# Fitting a nanobody to the strands of CheW

How does a binder grip a surface that is both greasy and polar? This site on the chemotaxis protein CheW, from an unclassified member of the Spirochaetota, is built largely of strands in which valines and an isoleucine lie among charged side chains and accessible backbone. A nanobody must cover the hydrocarbon while compensating any polar groups that it cuts off from water.

All structures and binding outcomes here come from computation, not measurement.

Target sequence: MPVETDINVTANSAQQYVTFIINNEIYGIEVLRVKEIVGMTTITPVPNSEKYLKGVINLRGLVVPVIDLRLKFNLPEKEYDAFTVILIVEHKNSLVGVIVDSVSDVITAKGKLQDVPNFHTSIEREVLKGVLNQDNNLIIILNPDIMLTAKDVESISEFGEDSAVDEEAKEKF

Starting nanobody: QVQLQESGGGLVQPGGSLRLSCAASGTIYDSLILGWYRQAPGKERELVASILSDGYTQYAESVEGRFTISRDNVKNTLYLQMNSLKPEDTAMYYCRDNTYNSWGQGTQVTVSS

Structure prediction before any mutation:
Amino acid sequence: MPVETDINVTANSAQQYVTFIINNEIYGIEVLRVKEIVGMTTITPVPNSEKYLKGVINLRGLVVPVIDLRLKFNLPEKEYDAFTVILIVEHKNSLVGVIVDSVSDVITAKGKLQDVPNFHTSIEREVLKGVLNQDNNLIIILNPDIMLTAKDVESISEFGEDSAVDEEAKEKF
Amino acid sequence: QVQLQESGGGLVQPGGSLRLSCAASGTIYDSLILGWYRQAPGKERELVASILSDGYTQYAESVEGRFTISRDNVKNTLYLQMNSLKPEDTAMYYCRDNTYNSWGQGTQVTVSS
Repeated sequence: MPVETDINVTANSAQQYVTFIINNEIYGIEVLRVKEIVGMTTITPVPNSEKYLKGVINLRGLVVPVIDLRLKFNLPEKEYDAFTVILIVEHKNSLVGVIVDSVSDVITAKGKLQDVPNFHTSIEREVLKGVLNQDNNLIIILNPDIMLTAKDVESISEFGEDSAVDEEAKEKF
Repeated sequence: QVQLQESGGGLVQPGGSLRLSCAASGTIYDSLILGWYRQAPGKERELVASILSDGYTQYAESVEGRFTISRDNVKNTLYLQMNSLKPEDTAMYYCRDNTYNSWGQGTQVTVSS
């Protein structure tokens, strides 16, 4: 096999992240995992769910669960304002919305992710993919694959059985 | 890569209006964040307005209520309607597609009597 033929990962494209702000800290999610960025909209609560699982939204007929990252990270609450947005993130074969204080930019990493140190956060370490230190900013990279727990998925599935959630959306959970 | 070209700048009196256009060489339909930025002489480039995937708009405090950002996905064009212009709005204005890190070359807006 030729050494010059890598796996056709875009070798000249450094990894890109959508960056956003939560409690004055900069976070990132891989850009290819972010499908849309939308303003706040009506969220239908899901009964008997964790407080951070705010409910579901209707995204053009698709039911998308929405979590509040401040609540998930056990951070001080903040009233939603005009800069509050929902990142629509791909999770395996489904979507999850994540509420953040504001969206910042799309950046290109200049180096590799570093392991997450014990930097004294209430954030569950399984949600963290690593950290990126560049341009005098520490950027905390999240792992979107574990944003919803199995319990969360169960709560959403039970809601879909008891409500007018369309069949297609149920199958994607 | 999407190439961006701004137009619509010029000289205007205080209180006047201008409409900036930003033509894209390709589609902006999948763009996550589109925005207008400005840079006045001797100052850093700053965000003026942004528009998200669903059409939700956000504005710098200094222009809120006076400027309106919009997009036309059919024409692949981003607009900035600027009303009630002030001398402080004098700057080179740039459009940007943050998703692809694409910048236009800028169009000058000068507000003076």

Residues are numbered sequentially along each chain, without an antibody numbering scheme. The nanobody's binding loops are CDR1, CDR2 and CDR3.

## Trial 1: S53F and Y56S

Both swaps fall in CDR2. Binder Ser53 rests against target Glu36 and hydrogen-bonds to the Ile37 backbone, while binder Tyr56 touches target Gly39 and Ala82, bonding to the latter's backbone.

The pair is predicted to be severely damaging. No reliable bound arrangement emerges, so contacts cannot tell us which swap is responsible.

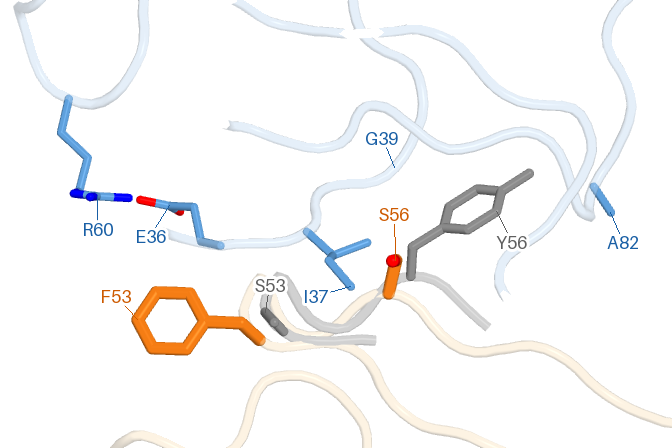
S53F and Y56S, with old side chains gray, new ones orange, and target residues including Glu36, Ile37, Gly39 and Ala82 blue. These views use one predicted model apiece and draw its polar contacts as dashes; the discussion ignores those that don't recur across predictions.

## Trial 2: L52Y

Leu52, also in CDR2, lies on a hydrophobic patch formed by target Ile37, Val38 and Val85.

Replacing it with tyrosine is predicted to be advantageous, making this the best design so far. Tyr52 touches target Ile37 and Val103, taking over the Val103 contact from binder Ile33, and binder Tyr56 now reaches target Val85. The broad ring probably fits the patch better.

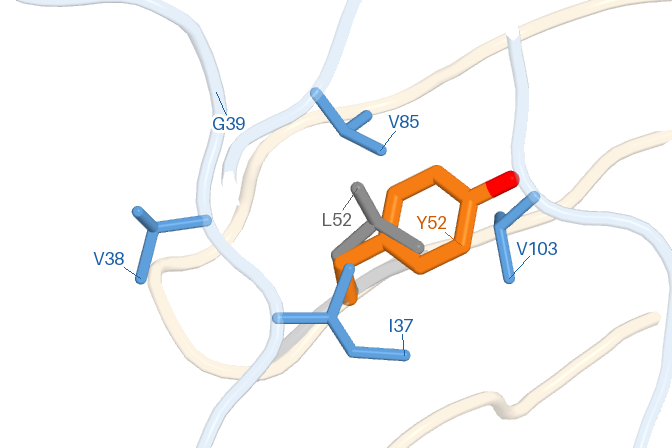
L52Y beside target Ile37, Val38, Val85 and Val103.

## Trial 3: S53N

Binder Ser53, which contacts target Glu36 and the Ile37 backbone, trades its hydroxyl for a longer amide.

The prediction is that this is very damaging, and serine stays. Asn53 still touches target Glu36 and hydrogen-bonds to the backbone of Lys35 and Ile37. These reasonable-looking contacts do not explain the drop.

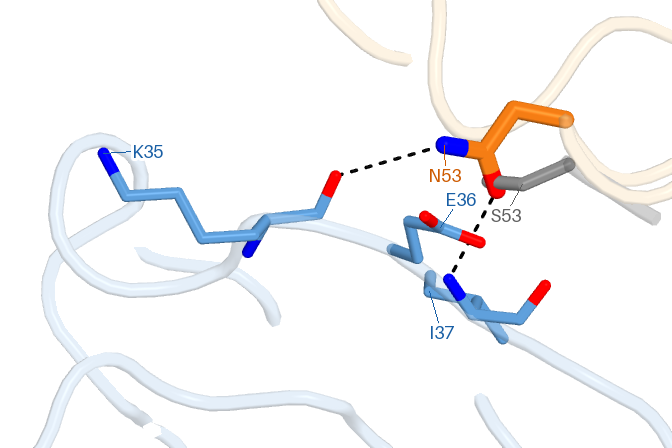
S53N alongside target Lys35, Glu36 and Ile37.

## Trial 4: Y56H

Histidine replaces binder Tyr56, which lies against target Gly39, Ala82 and Val85 and bonds to the Ala82 backbone.

This swap is predicted to be damaging and is dropped. His56 settles on target Ile37, Val38 and Gly39, bonding to the Gly39 backbone, while binder Ser53 loses its backbone-to-backbone bond with Ile37. The smaller ring seems unable to reach across to Ala82 and Val85.

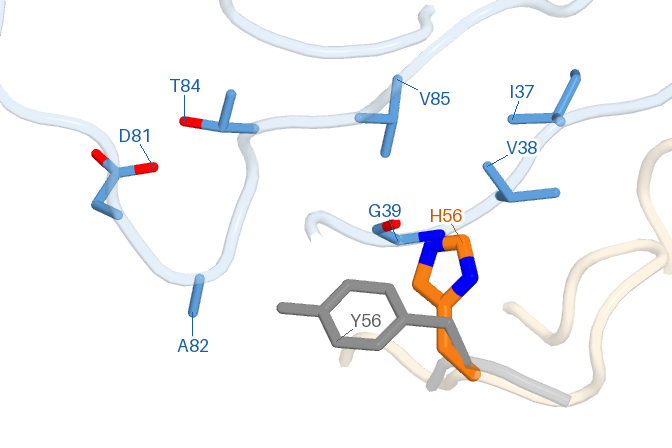
Y56H among target Ile37, Val38, Gly39, Ala82 and Val85.

## Trial 5: Y52S

Binder Tyr52 covers target Ile37 and Val103. Serine retains a hydroxyl on a much shorter side chain.

The change is predicted to be highly damaging, so tyrosine remains. The variant has no dependable placement on CheW, though losing hydrophobic cover is a plausible cause.

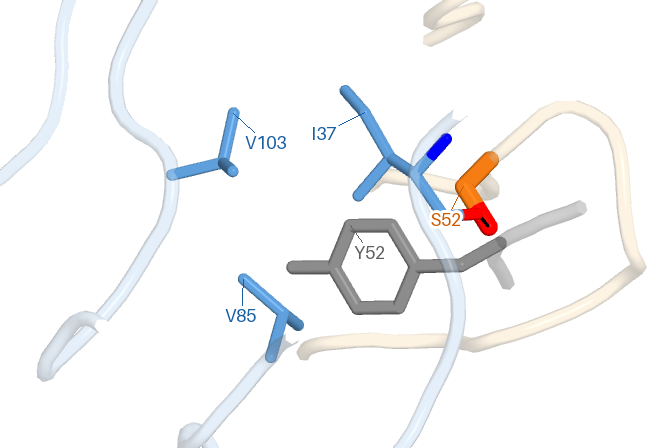
Y52S near target Ile37, Val85 and Val103.

## Trial 6: S53N and D54S

Asparagine returns at position 53, now with a swap next door. Beforehand, binder Ser53 contacts target Glu36 and the Ile37 backbone, and binder Asp54 touches target Val38 and bonds to the Gly39 backbone.

Together the swaps are predicted to be advantageous, and both join Tyr52 in the best design so far. Asn53 makes the same contacts as in trial 3, while Ser54 touches target Glu36 and Val38 and bonds to the Ile37 backbone. Elsewhere, binder Tyr56 gains target Val38, binder Thr99 gains a backbone hydrogen bond to target Gln16, and binder Leu32 lets go of target Glu36 and Ile37.

Since S53N alone fares badly, D54S makes the difference in this background. Removing a negative charge near target Glu36 may help the loop settle.

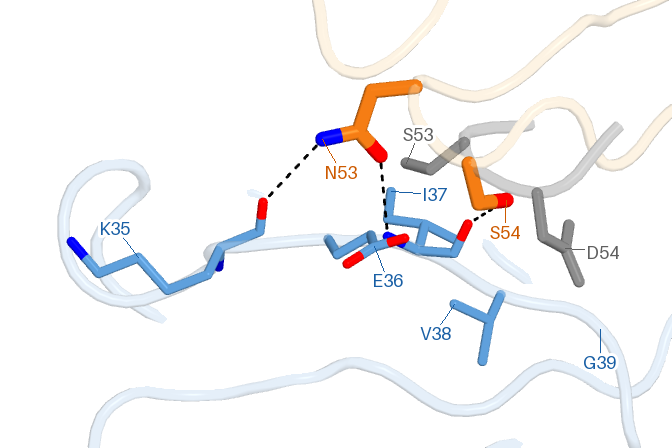
S53N and D54S along the target stretch from Lys35 to Gly39.

## Trial 7: Y52H and Y56R

Binder Tyr52 sits on target Ile37 and Val103. Binder Tyr56 spans target Val38, Gly39 and Val85 and bonds to the Ala82 backbone.

Swapping them for histidine and arginine is predicted to be severely damaging, and neither is kept. No trustworthy complex is available to inspect, but more polar side chains may suit these greasy surfaces poorly.

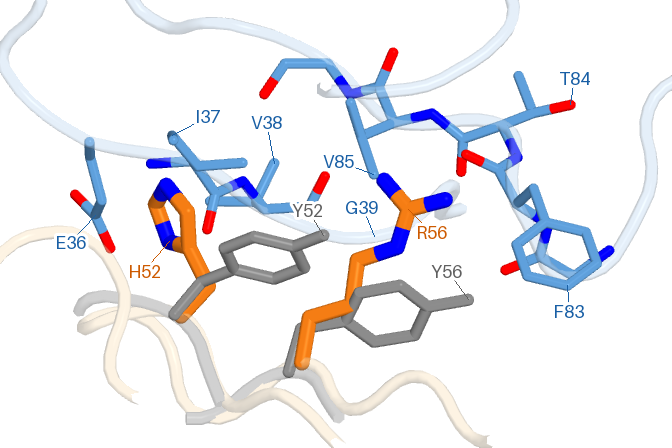
Y52H and Y56R laid onto the earlier design's pose, near target Ile37, Val38, Ala82 and Val85.

## Trial 8: Y56F and Q58F

Phenylalanine replaces two CDR2 residues that reach a target loop. Tyr56 hydrogen-bonds to the backbone of target Ala82, and Gln58 bonds to that of Ala82 and Phe83 while leaning on Phe83.

The result is predicted to be very damaging, and the pair is discarded. Binder Phe56 still touches target Gly39 and Val85, and binder Phe58 touches target Phe83, but the hydrogen bonds vanish. Their loss probably matters, though the cost cannot be divided between the swaps.

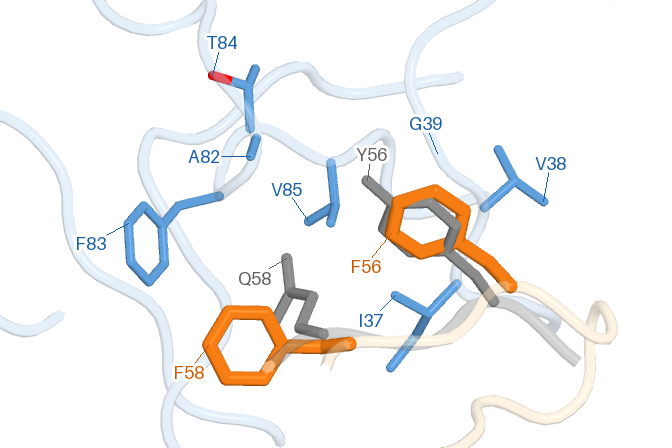
Y56F and Q58F with target Gly39, Ala82, Phe83 and Val85.

## Trial 9: Y52L and S54G

Binder Tyr52, on target Ile37 and Val103, reverts to leucine. Binder Ser54, which touches target Glu36 and Val38 and bonds to Ile37, becomes glycine.

Predicted to be damaging, this combination is set aside. Leu52 keeps the tyrosine's partners, but Gly54 retains only a backbone bond to Ile37, and binder Tyr56 loses target Val38. Looser packing could be the reason, consistent with the preference for tyrosine in trial 2.

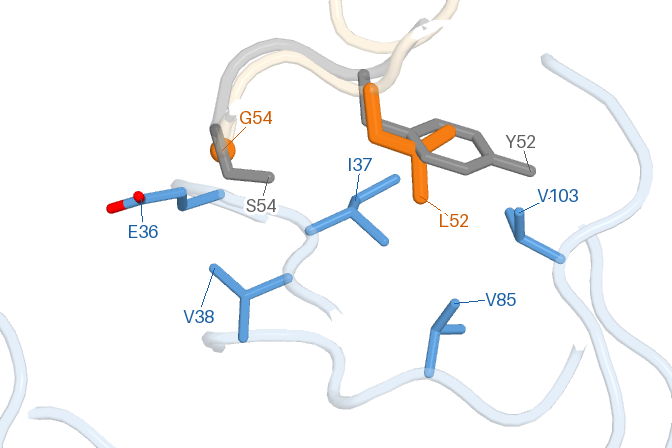
Y52L and S54G beside target Glu36, Ile37, Val38 and Val103.

## Trial 10: Y52S and Y56L

These swaps replace the binder rings that cover target Ile37 and Val103 (Tyr52) and stretch from target Val38 to Ala82 (Tyr56).

They are predicted to be highly damaging, so both tyrosines stay. Ser52 touches Ile37 and bonds to its backbone but misses Val103. Leu56 touches target Gly39 and Val85 without bonding to Ala82, and binder Gln58 also loses its hold on that loop. The disruption appears to spread beyond the swapped positions.

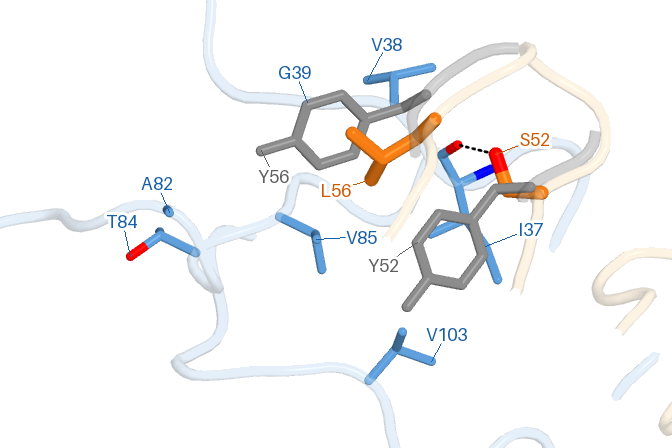
Y52S and Y56L among target Ile37, Gly39, Ala82, Val85 and Val103.

## Trial 11: Q58D and N98I

Binder Gln58 bonds to the backbone of target Ala82 and Phe83. Over in CDR3, Asn98 hydrogen-bonds to target Asp105.

This pairing is predicted to be severely damaging and goes no further. Asp58 only grazes the loop, and Ile98 touches target Val106 in place of Asp105. Binder Ile33 and Tyr56 lose target Asp105 and Val38, respectively. Aspartate is shorter than glutamine and lacks its hydrogen-bond donor, which may contribute, but neither swap is tested alone.

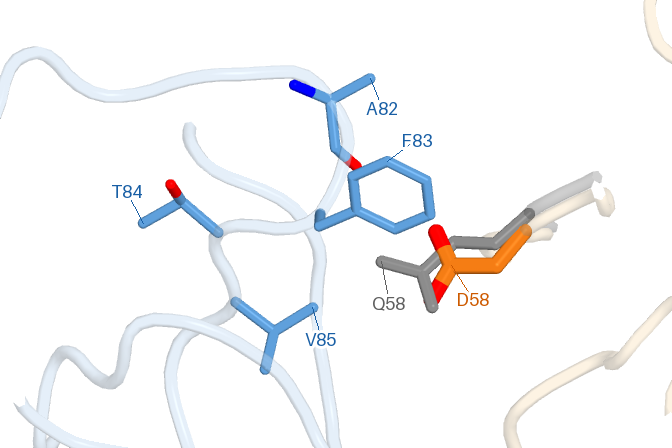
Q58D facing target Ala82, Phe83, Thr84 and Val85.

## Trial 12: R96V and T99A

In CDR3, Arg96 forms a salt bridge with target Asp105, and Thr99 makes a backbone hydrogen bond to target Gln16.

The swaps are predicted to be damaging, leaving the best design so far unchanged. Ala99 preserves the backbone bond, whereas Val96 finds no lasting partner and binder Ile33 slips off Asp105. The missing salt bridge is a likely factor, although T99A may also play a part.

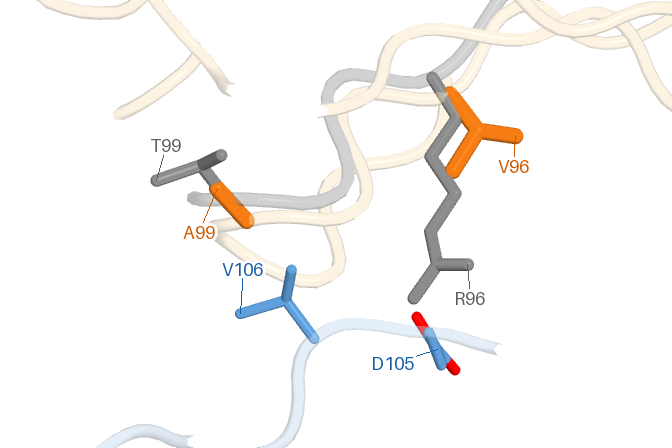
R96V and T99A with target Asp105 and Val106.

## Trial 13: N98F and T99Q

Larger side chains replace binder Asn98, which hydrogen-bonds to target Asp105, and binder Thr99, with its backbone bond to target Gln16.

The prediction is that these swaps are advantageous, and both enter the best design so far. Phe98 lies against target Asp105 and Val106, and Gln99 keeps the Gln16 bond while reaching target Val31. The added packing from the pair may outweigh losing the asparagine's hydrogen bond and binder Ile33's contact with Asp105.

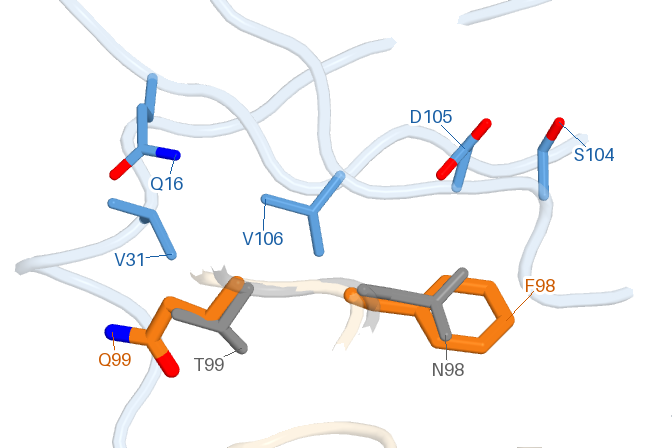
N98F and T99Q near target Gln16, Val31, Asp105 and Val106.

## Trial 14: Y52M and Y56S

Methionine replaces binder Tyr52 over target Ile37 and Val103. Serine replaces binder Tyr56, which contacts target Val38, Gly39, Ala82 and Val85.

The variant is dropped, as the swaps are predicted to be very damaging. Met52 covers Ile37, Val85 and Val103, but Ser56 only bonds to the Gly39 backbone, and binder Gln58 loses its bond to Ala82. Either missing ring could contribute, and a weakened link to the target loop is one plausible cost.

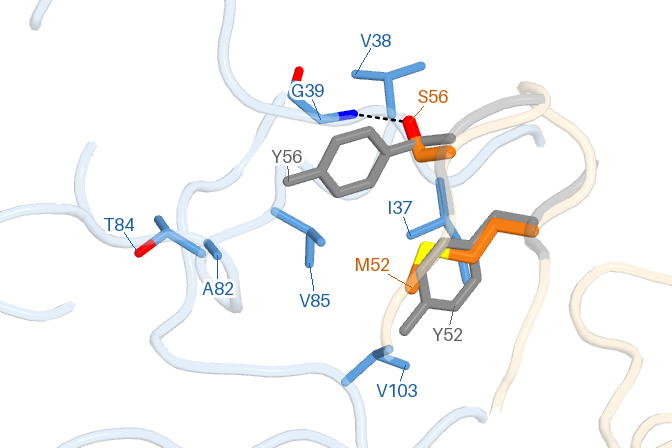
Y52M and Y56S beside target Ile37, Gly39, Ala82, Val85 and Val103.

## Trial 15: Y52R

Binder Tyr52, resting on target Ile37 and Val103, becomes arginine with no accompanying swap.

This is predicted to be highly damaging, and tyrosine is retained. Arg52 touches Ile37 but loses Val103. A flexible, charged side chain is probably a poor substitute for a ring on this hydrophobic patch.

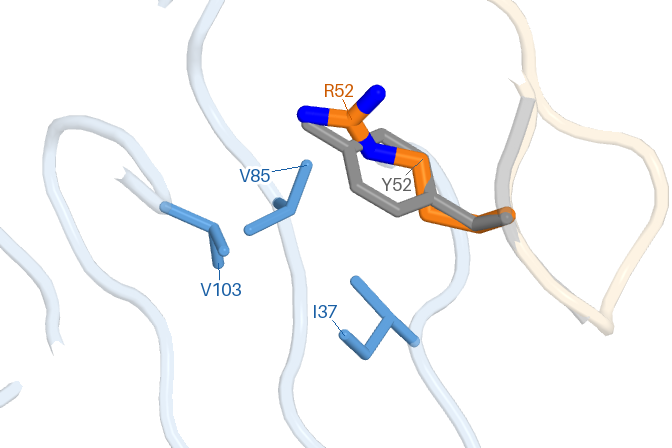
Y52R over target Ile37, Val85 and Val103.

## Trial 16: Y52R and F98L

Arginine again replaces binder Tyr52 at target Ile37 and Val103, while leucine replaces binder Phe98 at target Asp105 and Val106.

The combination is predicted to be severely damaging and is not adopted. No convincing bound structure emerges. Since Y52R does great harm alone, this says little about leucine at position 98.

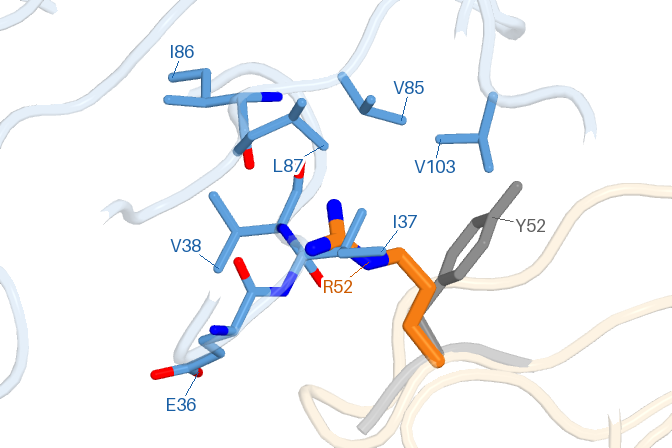
Y52R laid onto the earlier design's pose, near target Ile37, Val85 and Val103.

## What this target wants from a binder

The overall best design comes from trial 13 and carries L52Y, S53N, D54S, N98F and T99Q. It is predicted to be far better than the starting nanobody, and its interface is modelled with confidence.

Final nanobody: QVQLQESGGGLVQPGGSLRLSCAASGTIYDSLILGWYRQAPGKERELVASIYNSGYTQYAESVEGRFTISRDNVKNTLYLQMNSLKPEDTAMYYCRDFQYNSWGQGTQVTVSS

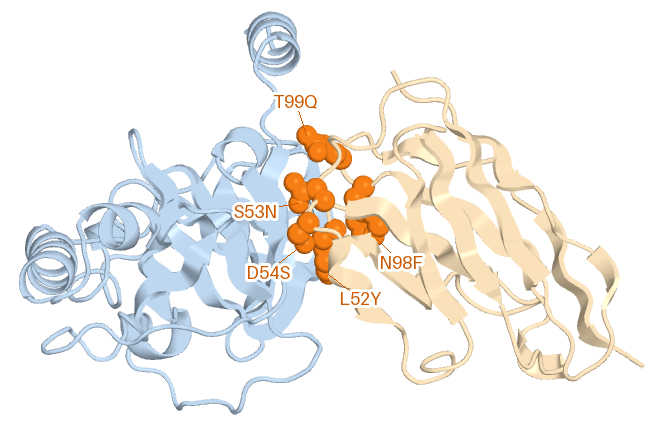
The final complex, with CheW pale blue, the nanobody pale orange, and side chains that differ from the start as orange spheres.

The predictions favor an interface centered on CDR2. Binder position 52 prefers tyrosine over target Ile37 and Val103. Position 56 prefers tyrosine too, combining packing on target Val38, Gly39 and Val85 with a bond to the Ala82 backbone, while binder Gln58 offers the same loop a neutral amide. Small, neutral polar residues at 53 and 54 engage the target backbone around Ile37, although Asn53 is favored only alongside Ser54.

In CDR3, the predictions favor keeping positive Arg96 opposite target Asp105, and pairing aromatic Phe98 with Gln99 to reach target Val106 and Val31.

They argue against small or charged residues in place of either tyrosine, and against combinations that remove the bonds to the target's Ala82 and Phe83 or the salt bridge. The favored binder covers CheW's hydrophobic side chains while giving the backbone beside them hydrogen-bonding partners.